# Mutating a nanobody against a CENP-V/GFA domain-containing protein

The target is a CENP-V/GFA domain-containing protein from Enterobacterales.

Target sequence: MPKGQCLCGSVKLTINQPIDTVHVCHCGMCLKWNGGPGMTIGYEGEPEIEGSEFITRFASSEWAERAFCKQCGTHLFYHLHSPSTYYLSAPLFDESKNAKMGTQIYIDCKPNYYNFVEKTPMLTEQDILNLFTNKS

Starting nanobody, numbered sequentially along the chain: QVQLQESGGGLVQPGGSLRLSCAASGFTFSNYAMSWVRQAPGEGREWVSSISLGEGSTYYADSVKGRFTIARDNVKNTLYLLMDSLKSDDTAVYYCARFSRTTLDLDSWGQGTQVTVSS

Here is the predicted structure of the unmutated complex.
Amino acid sequence: MPKGQCLCGSVKLTINQPIDTVHVCHCGMCLKWNGGPGMTIGYEGEPEIEGSEFITRFASSEWAERAFCKQCGTHLFYHLHSPSTYYLSAPLFDESKNAKMGTQIYIDCKPNYYNFVEKTPMLTEQDILNLFTNKS
Amino acid sequence: QVQLQESGGGLVQPGGSLRLSCAASGFTFSNYAMSWVRQAPGEGREWVSSISLGEGSTYYADSVKGRFTIARDNVKNTLYLLMDSLKSDDTAVYYCARFSRTTLDLDSWGQGTQVTVSS
Repeated sequence: MPKGQCLCGSVKLTINQPIDTVHVCHCGMCLKWNGGPGMTIGYEGEPEIEGSEFITRFASSEWAERAFCKQCGTHLFYHLHSPSTYYLSAPLFDESKNAKMGTQIYIDCKPNYYNFVEKTPMLTEQDILNLFTNKS
Repeated sequence: QVQLQESGGGLVQPGGSLRLSCAASGFTFSNYAMSWVRQAPGEGREWVSSISLGEGSTYYADSVKGRFTIARDNVKNTLYLLMDSLKSDDTAVYYCARFSRTTLDLDSWGQGTQVTVSS
């Protein structure tokens, strides 16, 4: 079971799935939050948390919150409330080192100063809407 | 158990055509967006094409736009990739993959089918 921790070790997260793919988000909120694109592991379960008293949660929208360690500032996850899904910061977990890059979302929001060489799916906001909603 | 099984690969001359198929089972196929991804020897994975859930809006990488066509048959639970005007650069293993509805990553993959374009 992969285990990750914040920079200072006060918060530890454990998940019950292997880490094969890292999800990438280029949206403005992820860039401002991280100082770079969001690099996350999607997890539909509840992670096991040690040191929850060190977690500060910020309600970033009506449907989601972002969390960080109040001791060291390490960003931990984005939590979508319904259906409950965690997007855990991949670097918290040493196992993510060998993972492959997955889908890149909000590619239309990506600033011009970087590009990844990986040729993974690159979805604009409109592509996400079109791909994942039933219009009929 | 989600299962994806590709077929239809083979050896073809430049300028030729192939149709790949991907049989899907273990999930409600019409509720998921699907993708083709390819990997050439010694290279990373390259997204080729995606199709939305339901009746299927289509999306293509610039490298294949105008030459490849993605389609789905929700009655037969089958994804297709029609490849025309094949080039040597199209040589790769082609994978069928399913998008997660929550993470939007490709969460289930087939075993792949080899396409070789050589003179």

Every verdict on binding here, like every structure, comes from a computed prediction and not from a measurement.

1. What does A33G do? In CDR1, the nanobody's A33 rests against target L131 and F132. Predicted binding is sharply reduced, and the starting sequence remains the working design. The mutant cannot be placed reliably on the target, but plausibly these two hydrophobic helix residues need a side chain to lean on, and glycine has none.

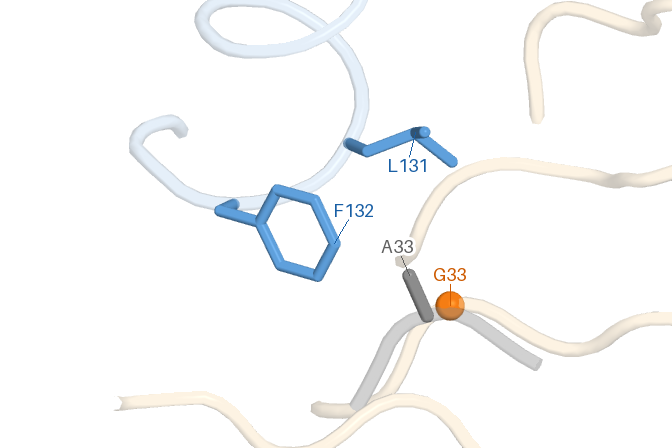
A33G beside target L131 and F132, with old side chains in gray, new ones in orange and target residues in blue. Dashes in these pictures mark polar contacts in a single prediction; the text goes by what most predictions agree on, which may be fewer bonds.

2. How does Y59N fare? Y59, in CDR2, lies against target D127 and L131 and hydrogen-bonds to N130. The mutation is predicted to be beneficial and joins the working design. Asparagine only grazes target L123, D127 and L131, so the contacts do not explain the gain. A smaller polar residue may simply fit more easily beside the helix.

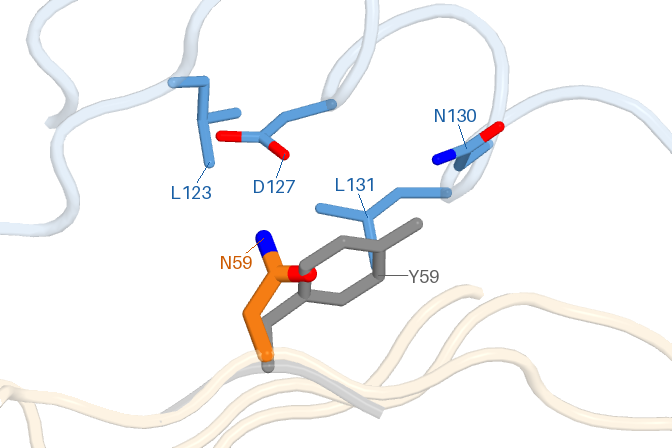
Y59N with target L123, D127, N130 and L131.

3. What about A33P? Proline replaces the alanine touching target L131 and F132. Predicted binding is improved, and the working design becomes A33P+Y59N. Proline keeps both contacts. Nanobody F99 loses target F132, but CDR2 gains backbone hydrogen bonds, from L53 and G54 to target T133 and from G56 to target K135. The compact, rigid ring may fill the space while helping to position the neighboring loop.

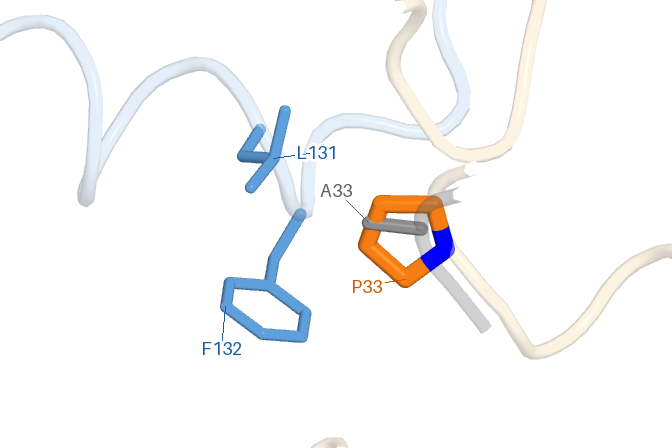
A33P against target L131 and F132.

4. What happens with L53D? L53, in CDR2, touches target F132 and N134 and bonds backbone to backbone with L131 and T133. Predicted binding is reduced, so leucine stays. Aspartate forms hydrogen bonds to target T133 and N134, but nanobody G54 and G56 lose their backbone bonds to the target. A charge beside target F132 is probably a poor exchange for a hydrophobic side chain.

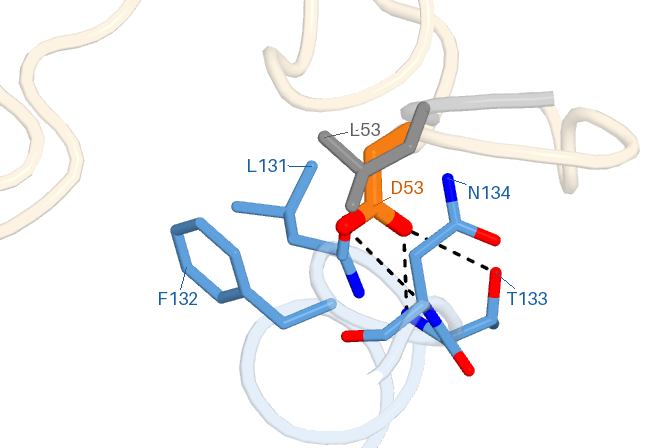
L53D among target L131, F132, T133 and N134.

5. How does S52M compare? S52 is a small CDR2 residue in contact with target L131. The mutation is predicted to be roughly neutral and is not kept. The nanobody shifts, methionine reaches target L123 and D127 as well as L131, and nanobody S57 bonds to target D127. However, P33 and L53 both lose target F132, so gains and losses may cancel.

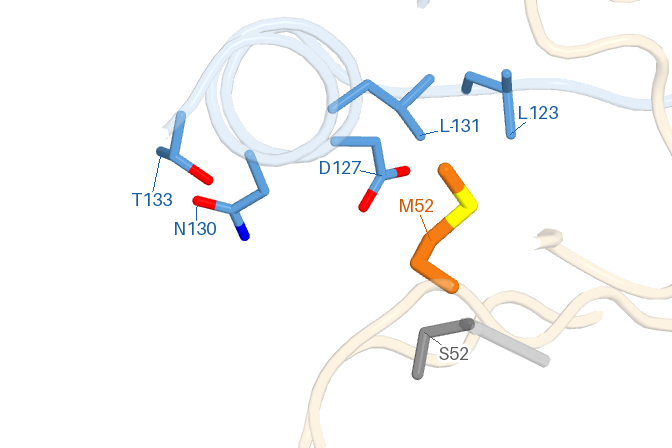
S52M with target L123, D127, N130, L131 and T133.

6. What is the effect of R101Y? In CDR3, R101 leans on target F132. This candidate has greatly reduced predicted binding and is dropped. Tyrosine keeps that contact, adds target L80 and P83, and bonds through its backbone to target Y87. Yet the nanobody moves, breaking backbone bonds from W47 to target K119 and from L53 and G54 to target T133. Accommodating the ring seems to misalign the rest of the interface.

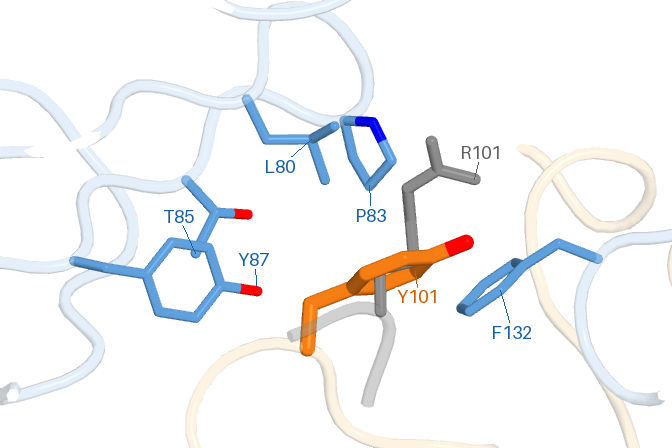
R101Y near target L80, P83, T85, Y87 and F132, with the old binder overlaid on the new pose.

7. What does L53M change? Methionine replaces the leucine lying against target F132 and N134. The swap is predicted to be deleterious and is left out. Methionine retains target F132 and the backbone bond to L131, but loses N134 and the bond to T133. Hydrophobicity alone appears insufficient, and leucine's branched shape may matter too.

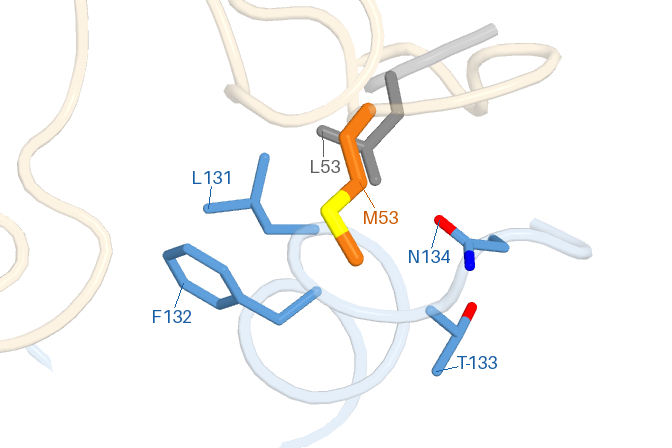
L53M alongside target L131, F132, T133 and N134.

8. How does G54S play out? G54, in CDR2, shares a backbone hydrogen bond with target T133. Predicted binding is essentially unchanged, and glycine remains. Serine gives up that bond, but bonds to the backbone of target N134 and K135 and touches N134 and S136. In this version of the loop, the trade looks about even.

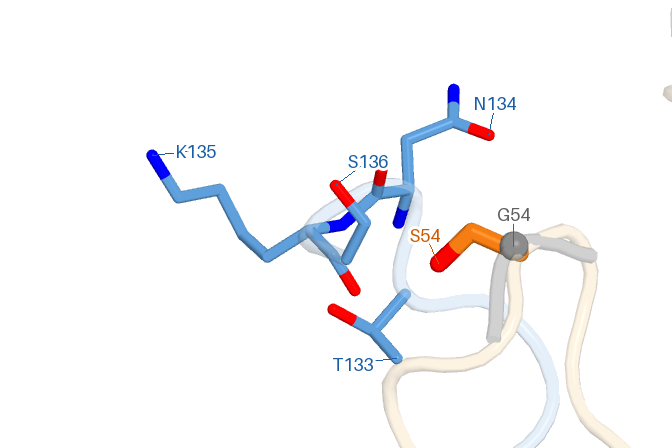
G54S with target T133, N134, K135 and S136.

9. What comes of L106T? L106, in CDR3, sits against target P121. The mutation is predicted to be strongly deleterious and is discarded. Threonine has no stable target contact, and the nanobody repositions. CDR1 gains contacts with target E44 and P83, but framework E46 and W47 lose their interactions with target K119, and W47 also leaves target P121. Leucine likely anchors this side in a way that shorter, more polar threonine cannot.

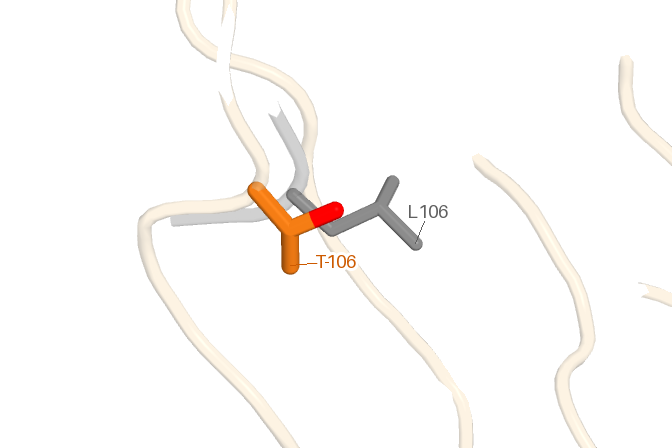
L106T, with the old binder overlaid on the new pose and no target residue near enough to draw.

10. Where does L53W lead? A large aromatic ring replaces the leucine touching target F132 and N134. Predicted binding is heavily reduced, so the working design stands. Tryptophan contacts target T133 and N134 and bonds to the backbone of N130, but neither it nor nanobody R101 holds target F132. The backbone pairing at nanobody positions 53, 54 and 56 also disappears. The ring is probably too bulky for leucine's place.

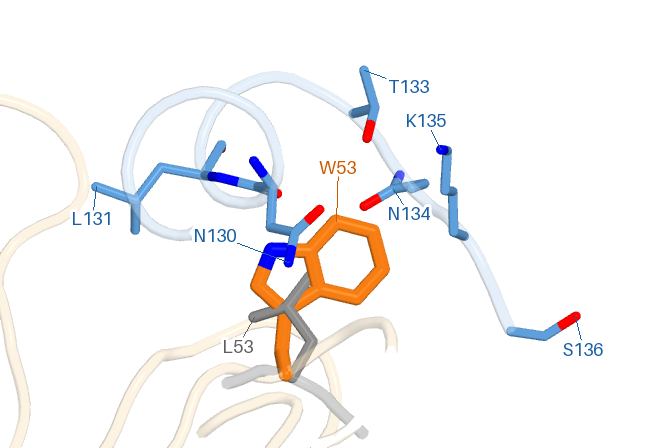
L53W near target N130, L131, T133, N134, K135 and S136, with the old binder overlaid on the new pose.

11. What does E55D do? E55, in CDR2, only brushes target K135 and S136. Predicted binding is reduced by a wide margin, and the mutation is not carried forward. Aspartate touches target S136, and nanobody N59 gains a bond to target D127, but CDR2 loses its backbone bonds to target T133 and K135. Bringing the carboxylate closer to the main chain may distort the loop.

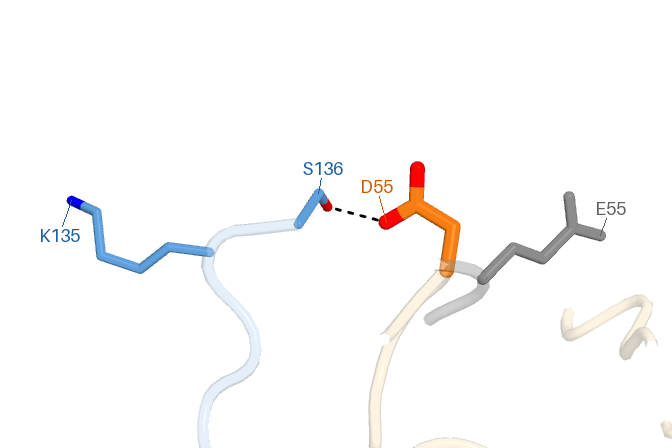
E55D beside target K135 and S136.

12. How does S30Y fare? S30, in CDR1, makes glancing contact with target N134. The mutation is predicted to be deleterious, so serine stays. Both the tyrosine and the backbone of nanobody E55 hydrogen-bond to target N134, while CDR2 loses its backbone bonds to target T133 and K135. The new bonds may draw this target loop out of its earlier alignment.

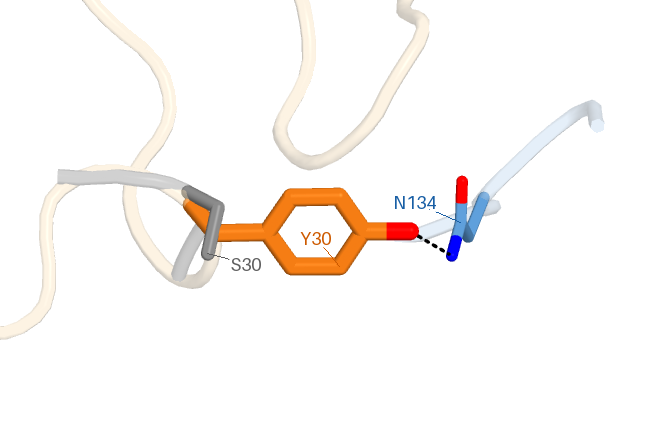
S30Y next to target N134.

13. What about L53S? A small polar side chain replaces the leucine that meets target F132 and N134. This candidate shows reduced predicted binding and is set aside. Serine keeps the backbone bond to target L131 and also bonds to it through its hydroxyl, but loses both of leucine's packing contacts. Nanobody G56 loses its bond to target K135 too. Serine is likely too small and polar to cover target F132.

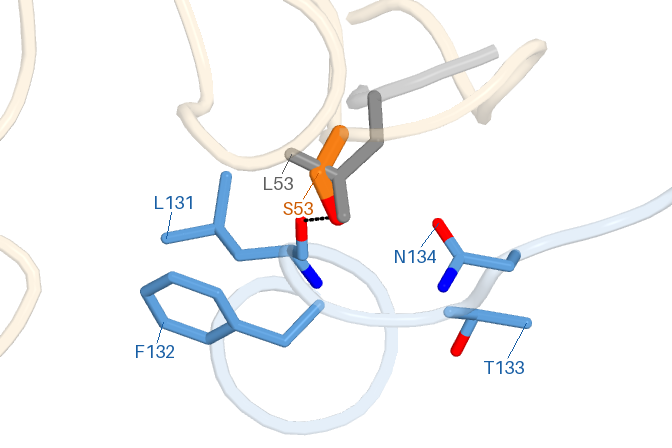
L53S with target L131, F132, T133 and N134.

14. What is the effect of P33Y? The working design's P33 nestles against target L131 and F132. The change is predicted to be severely deleterious, and proline is retained. No reliable arrangement of the complex emerges, so there are no new contacts to read. Together with glycine, alanine and proline, this suggests a tight space that needs filling but cannot hold an aromatic ring.

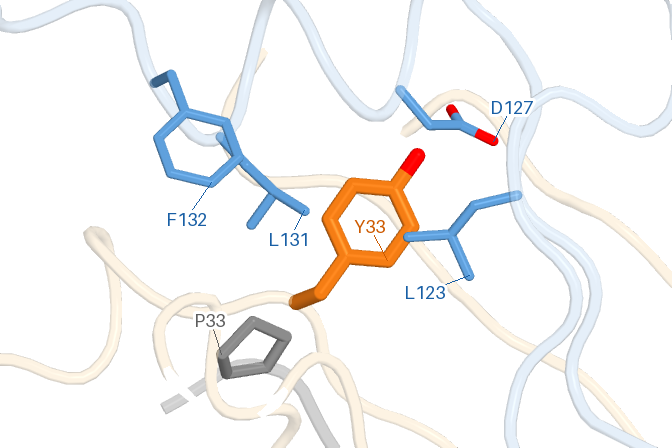
P33Y near target L123, D127, L131 and F132.

15. What happens with E55G? This removes the glutamate side chain that skims target K135 and S136. Predicted binding is improved, and E55G enters the working design. Glycine stays in light contact with the same residues, while nanobody L53 loses target N134 and its bond to target T133. The contacts therefore do not explain the gain. Given the aspartate result, this turn may prefer a flexible residue without a negative charge.

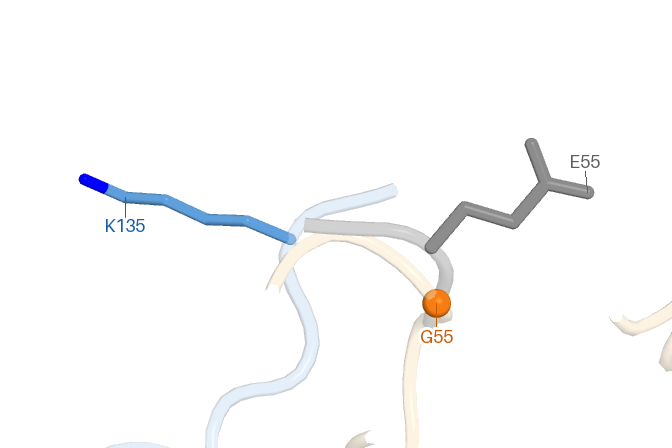
E55G beside target K135.

16. What does G54S do with glycine now at position 55? G54 still pairs its backbone with that of target T133. Predicted binding is reduced this time, and G54 stays. Serine touches target N134 and S136 and bonds to the backbone of K135, but lacks the N134 bond it made in candidate 8. Nanobody G56 also loses its bond to target K135. The cost of serine apparently depends on its neighbor.

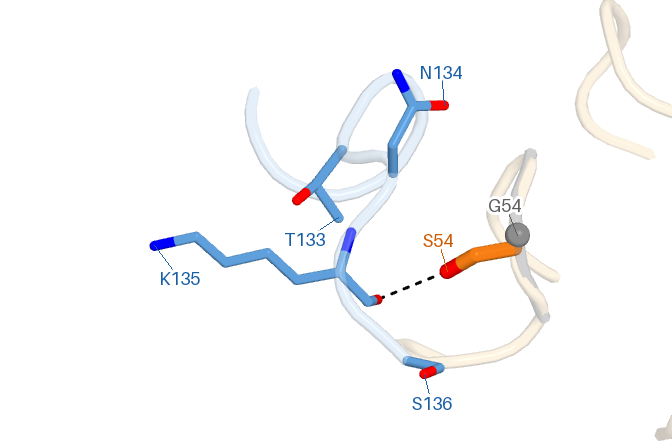
G54S in the E55G background, with target T133, N134, K135 and S136.

The best design in the series is A33P+E55G+Y59N, with a confidently modelled interface and predicted binding greatly improved over the start.

Final sequence: QVQLQESGGGLVQPGGSLRLSCAASGFTFSNYPMSWVRQAPGEGREWVSSISLGGGSTNYADSVKGRFTIARDNVKNTLYLLMDSLKSDDTAVYYCARFSRTTLDLDSWGQGTQVTVSS

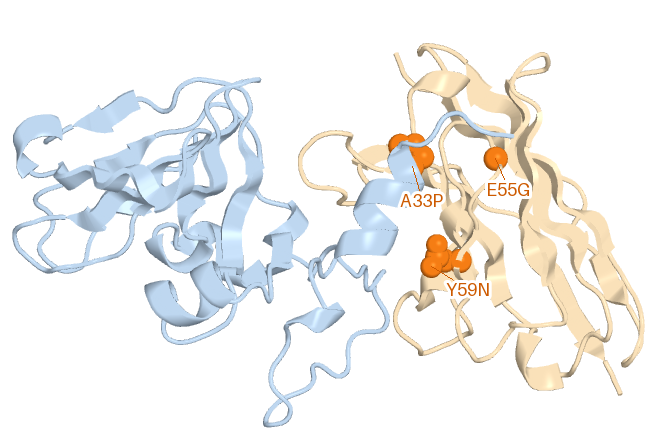
The final complex, with the target in pale blue, the nanobody in pale orange and the side chains that differ from the start as orange spheres.

For this target, the predictions favor closely fitted hydrophobic side chains around its helix residues L131 and F132. Of the residues tried, proline does best at nanobody position 33 and leucine at 53. Nanobody R101 and L104 also meet target F132, though L104 is never varied. At position 59, asparagine is preferred to tyrosine, and it hydrogen-bonds to target D127 in the final model.

The predictions also favor a glycine-rich CDR2 turn, with G54 and G56 pairing with the backbone of target T133 and K135, and G55 between them. On the other side, they favor leucine at 106 against target P121, where framework W47 also rests while bonding to target K119.

The changes to avoid are glycine or a bulky ring at nanobody position 33, replacements for L53, aspartate at 55, threonine at 106, tyrosine at 30 or 101, and serine at 54 once 55 is glycine. Across these candidates, extra local contacts do not improve predicted binding when they come at the expense of the backbone pairing between the two proteins.